# Side-chain swaps in a minibinder for an Akkermansia DNA starvation/stationary phase protection protein

The target was the DNA starvation/stationary phase protection protein of an unclassified Akkermansia, possibly just one domain of it.

Target sequence: MTTSNKHIGLKKSDLNKVIESLQELLADYQVYYANVRGLHWNVKGPNFFVLHLQFEKLYLDAAKKVDQLAERILALGGTPESRFSKYLSQAHLKETGEISDAKKAIQTILESLNHFIEMERNAIDVAERAEDEGTADLLTAFLQDQEQLVWMFMACEAR

Starting binder sequence: GDEKLELARELLDAIIAAKNGEGDIDDVVKLLFRFLDVYENSDDDDEESRKRRKRYKNKIKDYIKKNPDKITPEFIKLILMFLMTS

Structure prediction before any mutation:
Amino acid sequence: MTTSNKHIGLKKSDLNKVIESLQELLADYQVYYANVRGLHWNVKGPNFFVLHLQFEKLYLDAAKKVDQLAERILALGGTPESRFSKYLSQAHLKETGEISDAKKAIQTILESLNHFIEMERNAIDVAERAEDEGTADLLTAFLQDQEQLVWMFMACEAR
Amino acid sequence: GDEKLELARELLDAIIAAKNGEGDIDDVVKLLFRFLDVYENSDDDDEESRKRRKRYKNKIKDYIKKNPDKITPEFIKLILMFLMTS
């Protein structure tokens, strides 16, 4: 139990909805993490050096967000999922397999970031309805980081 | 504003000029190296994060020194994107 019932008036059913939202995000981040590691390994082309570094930074960042999501689920009294088969069945993102084309790799990342932005906006709404300010703040930080990343990536898109 | 952001804007302008044939790529590389020093030291985060940024800075500088023929405005633009998101 993360909140005092007197000051917040939260129902257990509202917190369960927040936990469910975080579990969906957790699953998608795990698929994204694996996808970006594959991009890091397989990308080819004249910009290999910089893309190799960039994809490494992205999946390391994703791993940090996975830990933050799992720890928030625990703080709310839930149990974070740890089985890969369950991540695959619950995630909305698809495994990409091998992608070596740099433009396709970048497009895949942008599509994934847009997906997270949408999921996080919805999860923030769920957290706000539950008066779970801690989860709303966490996801707002994720959202802002990813919006800046998309904006910076689009500003640099011209070859 | 933020010194890191101001230098990033200056670097982006230099990259665009070089792509259009209006600048010298060597001057863009010099500006990138200045940005890399600011990048290493710009945040008030922990020592582990600063060490990570130093590793990336060193890798980028080493690559540029060893591969001068591969340094294009597009390459530097992708480096800037990486640095601004890390």

All structures and binding effects here came from computation, not from experiment.

## K59W

Binder K59, in helix 3, only grazed target F49 and L53. Swapping it for tryptophan was predicted to be deleterious, so the starting design remained the parent. The complex could no longer be modelled with confidence. Perhaps the rigid indole did not fit an edge that had accommodated a flexible lysine.

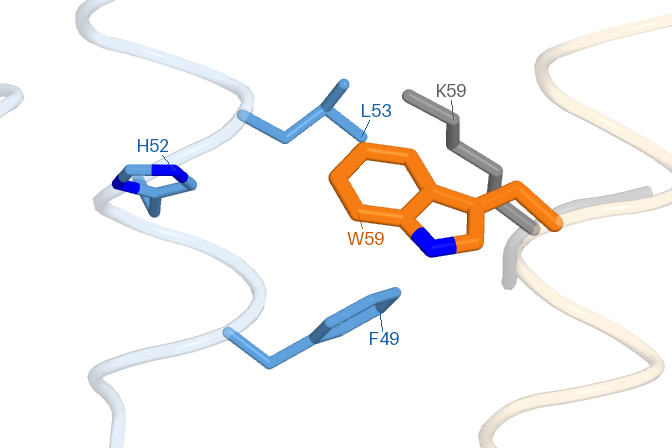
K59W near target F49, H52 and L53, with the old side chain gray, the new one orange and target residues blue. Only one of the repeated predictions is pictured each time, with dashes for its possible hydrogen bonds; the description keeps to bonds found in a majority of the models.

## Y56R

Binder Y56, also in helix 3, rested against target L53. The arginine design was inferior by the score and was dropped. Its placement on the target was uncertain. Arginine may have covered the leucine poorly while bringing positive charge close to target K57.

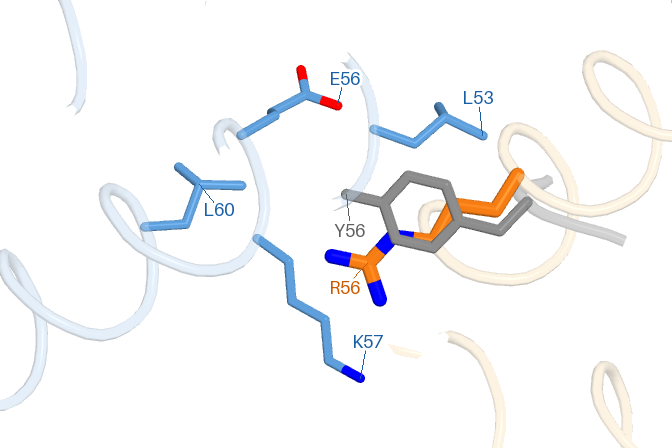
Y56R with target L53, E56, K57 and L60.

## Y56E+T85I

This design replaced the same tyrosine over target L53, along with binder T85, a tail residue lying against target L149. The pair was predicted to be neutral, and the parent stood.

The binder shifted. Its E56 just brushed target K57, while I85 hydrogen-bonded to that lysine through the backbone and touched target K57, L58 and L149. Binder Y39 also bonded to K57, binder F75 and L78 reached target V50 and L51 respectively, and binder I79 left target F49. Gains and losses may have cancelled, but the tyrosine was evidently replaceable in this combination.

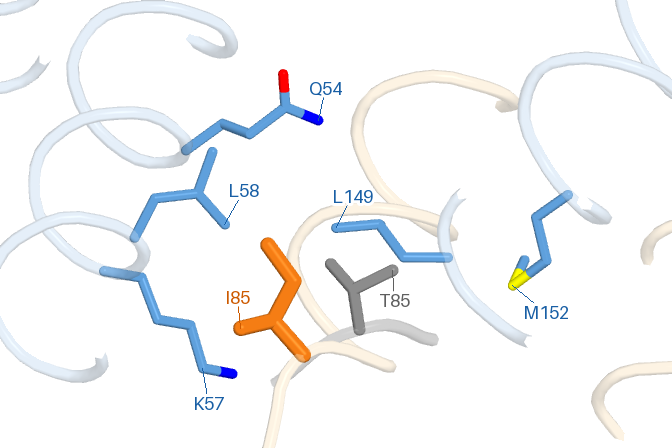
T85I with target Q54, K57, L58, L149 and M152.

## R52K+M84L

Binder R52, in helix 3, had no lasting contact with the target, and M84, in helix 4, skimmed target M152. The score was essentially unchanged, and neither swap was kept. Neither new side chain engaged the target, although the backbone of binder F82 gained a hydrogen bond to target K57. Conservative changes at such marginal positions probably had little to disturb.

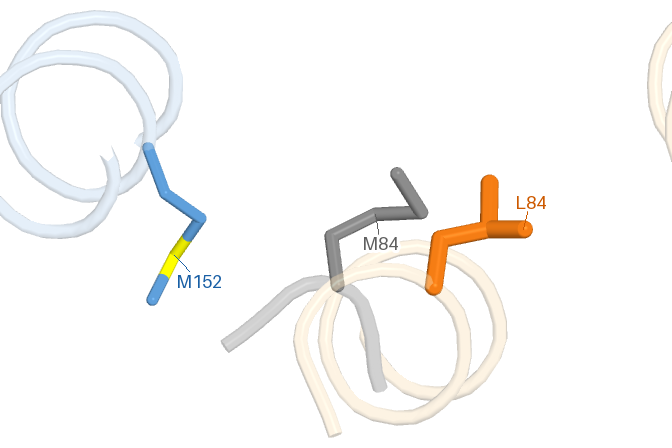
M84L beside target M152.

## L78N

In helix 4, binder L78 sat against target N47 and V50. Asparagine was predicted to be neutral there and was not adopted. It retained only the V50 contact, while binder F75 also settled onto that valine. The position apparently tolerated a polar side chain, possibly because its neighbor helped cover the surface.

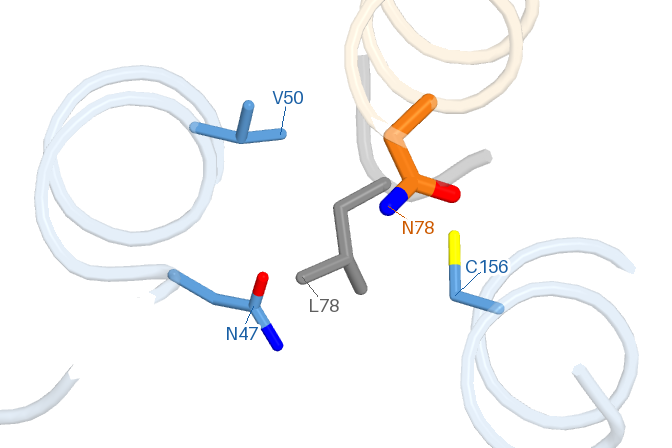
L78N with target N47, V50 and C156.

## K77E+T85D

Binder K77, in helix 4, lightly touched target A155 and R159, and binder T85 contacted target L149. Making both acidic left the design level with the parent, which was retained.

Binder E77 formed a salt bridge with target R159. Binder D85 met target M152 and made a backbone hydrogen bond to target K57, and binder F75 reached target V50. An exposed salt bridge often earns little because water already satisfies both charges, which might explain the flat result.

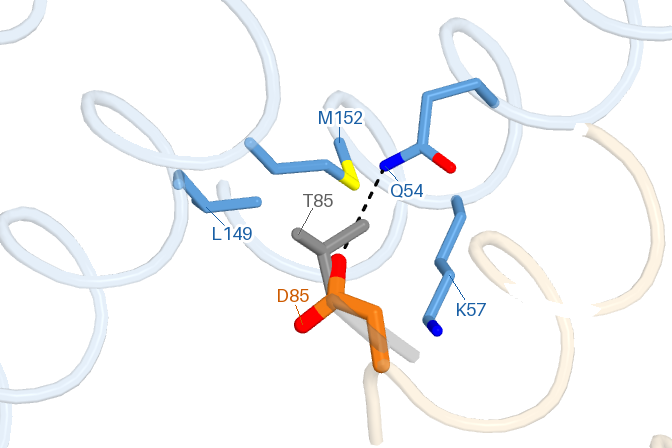
T85D with target Q54, K57, L149 and M152.

## F82W

Binder F82, in helix 4, lay across target L53, Q54 and K57. Enlarging it to tryptophan was predicted to be deleterious, and the phenylalanine stayed. No dependable binding geometry emerged. Since both residues are aromatic, size or shape was the likelier problem.

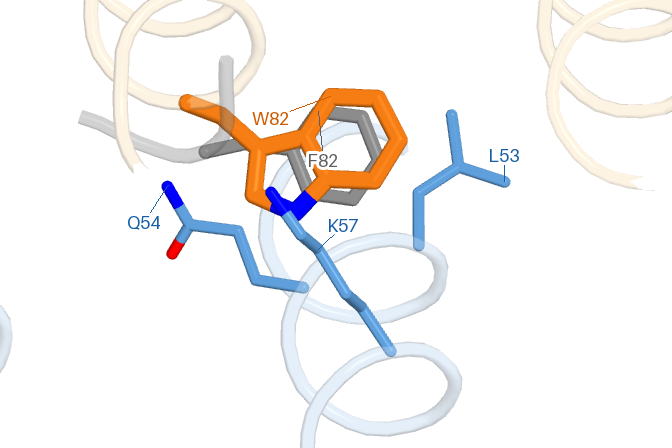
F82W with target L53, Q54 and K57.

## K77M+M81F

Both swaps were in binder helix 4, where K77 brushed target A155 and R159, and M81 leaned on target C156. Together they were predicted to be neutral and were left behind. Binder M77 held no persistent contact, F81 touched target M152 instead of C156, and the F82 backbone bonded to target K57. The new ring seemed to trade one hydrophobic partner for another.

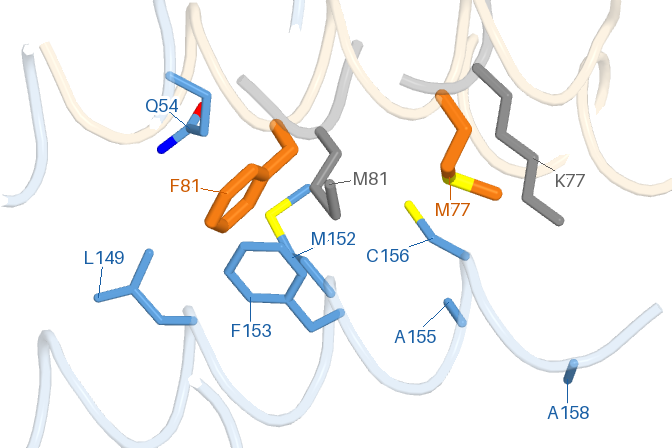
K77M+M81F with target Q54, L149, M152, F153, A155, C156 and A158.

## E74T+F82W

Binder E74, in helix 4, lay against target R159, and binder F82 covered target L53, Q54 and K57. This design was inferior by the score and was discarded. Its docking was unreliable. F82W had done the same alone, so the result said little about threonine at 74.

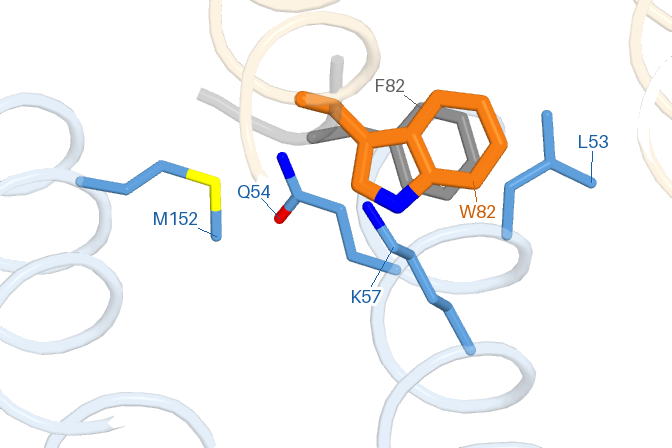
F82W with target L53, Q54, K57 and M152.

## K77M+F82D

The swaps removed binder K77, loosely touching target A155 and R159, and the F82 ring over target L53, Q54 and K57. The prediction was deleterious, leaving the parent in place. The model found no convincing arrangement. K77M had been tolerated in another pair, so suspicion fell on aspartate, which is short, charged and poorly suited to covering a leucine.

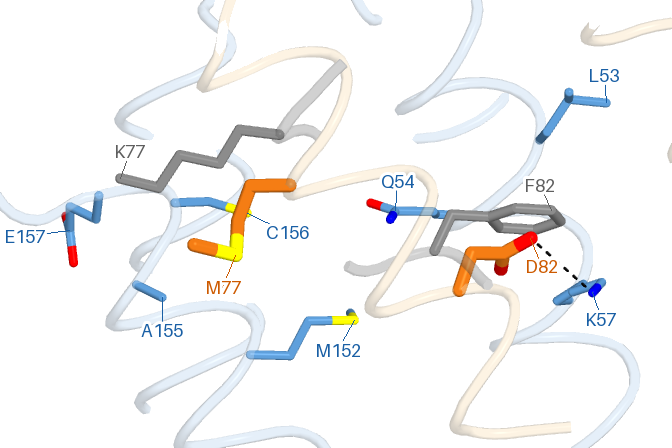
K77M+F82D with target L53, Q54, K57, M152, A155, C156 and E157.

## K19E+S86F

Binder K19, in helix 1, hydrogen-bonded to the backbone of target R159, while the binder's terminal S86 touched target K57. The combination was predicted to be beneficial and became the parent.

Binder E19 only grazed R159, and F86 lay against target D145. Binder M81 reached target Q54, and the F82 backbone bonded to target Q54 and K57. The end of helix 4 may have seated better, though the two swaps' contributions could not be separated.

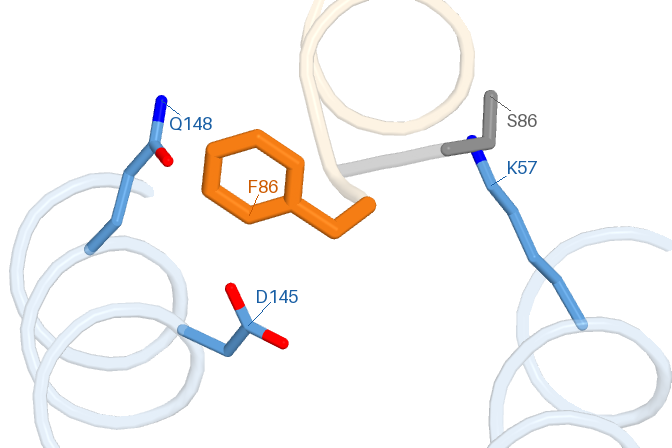
S86F with target K57, D145 and Q148.

## F82R

Binder F82 now combined its contacts on target L53, Q54 and K57 with backbone bonds to the latter two. Arginine was far inferior by the score and was rejected. No trustworthy complex was obtained. Charge beside target K57 could have hurt, but the losses with tryptophan and aspartate suggested a broader need for phenylalanine's compact, nonpolar shape.

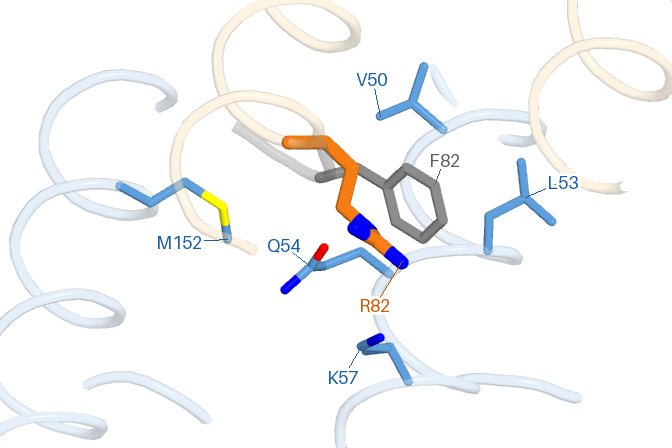
F82R with target V50, L53, Q54, K57 and M152.

## F86P

At the binder's tip, F86 rested on target D145. Proline proved superior by the score and was carried forward. It kept the D145 contact, and binder T85 gained one with target K57. The aromatic ring was thus dispensable, and proline's restricted backbone may have steadied the tail.

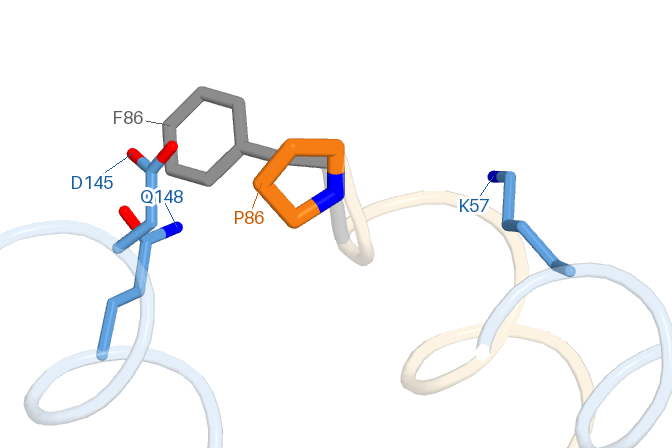
F86P with target K57, D145 and Q148.

## I60T+I79E

Binder I60, in helix 3, contacted target F49, and I79, in helix 4, contacted target V50. Changing both was predicted to be strongly deleterious, so the parent was unchanged. The binder had no well-defined position on the target. Polar groups probably suited this hydrophobic patch badly, although neither swap was tested alone.

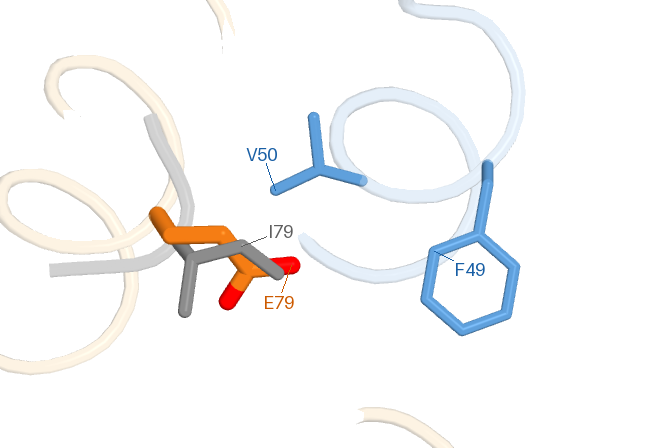
I79E with target F49 and V50.

## I76L

Binder I76 sat in helix 4 without a consistent target contact. Leucine was predicted to be beneficial, and this design became the parent.

Leucine did not engage the target either. Elsewhere, binder E19 settled against target R159, binder E74 hydrogen-bonded to target N47, and binder L78 lost a contact with target C156. The effect looked indirect, perhaps through leucine's greater helix propensity or altered packing within the binder.

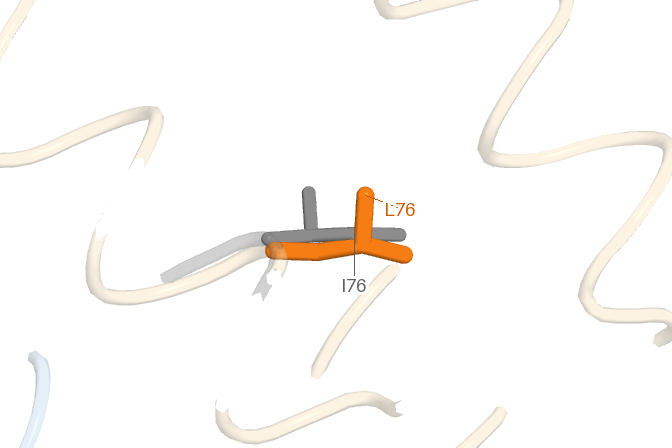
I76L, with no target residue close enough to be drawn.

## L78Y+M81I

In the parent's helix 4, L78 touched target N47, V50 and L51, and M81 touched target F153. The double swap was superior by the score and was kept.

Binder Y78 preserved those contacts and extended to target I106, while I81 met target M152, F153 and C156. Fuller coverage of hydrophobic surface was a plausible reason, though neither swap could be credited individually.

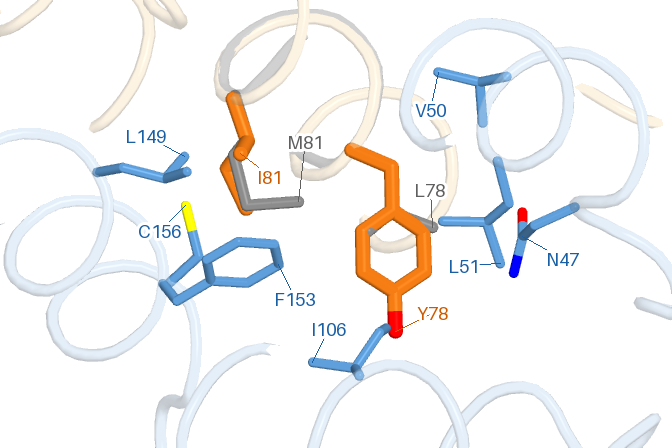
L78Y+M81I with target N47, V50, L51, I106, L149, F153 and C156.

## The resulting binder

The best design carried K19E+I76L+L78Y+M81I+S86P. It was far superior to the start by the score, and its interface was predicted with confidence.

Final binder sequence: GDEKLELARELLDAIIAAENGEGDIDDVVKLLFRFLDVYENSDDDDEESRKRRKRYKNKIKDYIKKNPDKITPEFLKYILIFLMTP

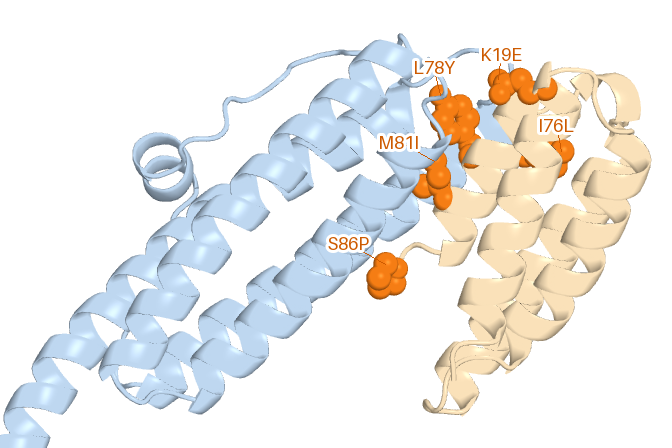
The whole final complex, with the target pale blue, the binder pale orange and side chains that differ from the start as orange spheres.

## What this target wants from a binder

The predictions favored hydrophobic coverage of two target helices, mostly from binder helix 4. Phenylalanine at binder 82, over target L53, Q54 and K57, was the clearest preference. Binder I60, Y63, F75 and I79 covered target F49 and V50, and binder Y56 covered L53. Tyrosine at binder 78, paired with isoleucine at 81, extended coverage to target I106 and across M152, F153 and C156, with binder L80 and M84 also meeting M152.

Modelled hydrogen bonds bordered this surface, linking binder E74 to target N47, binder F82 and T85 to target Q54 and K57, and binder K77 and M84 to target C156 and Q148 respectively. Leucine at binder 76 and proline at 86 were also favored, probably for shaping the binder itself.

The predictions argued against tryptophan or charge at binder 82, tryptophan at 59, arginine at 56, and making 60 and 79 polar together. Designs varying binder 52, 77, 84 and 85 could be neutral, and an added salt bridge or hydrogen bond did not guarantee better predicted binding.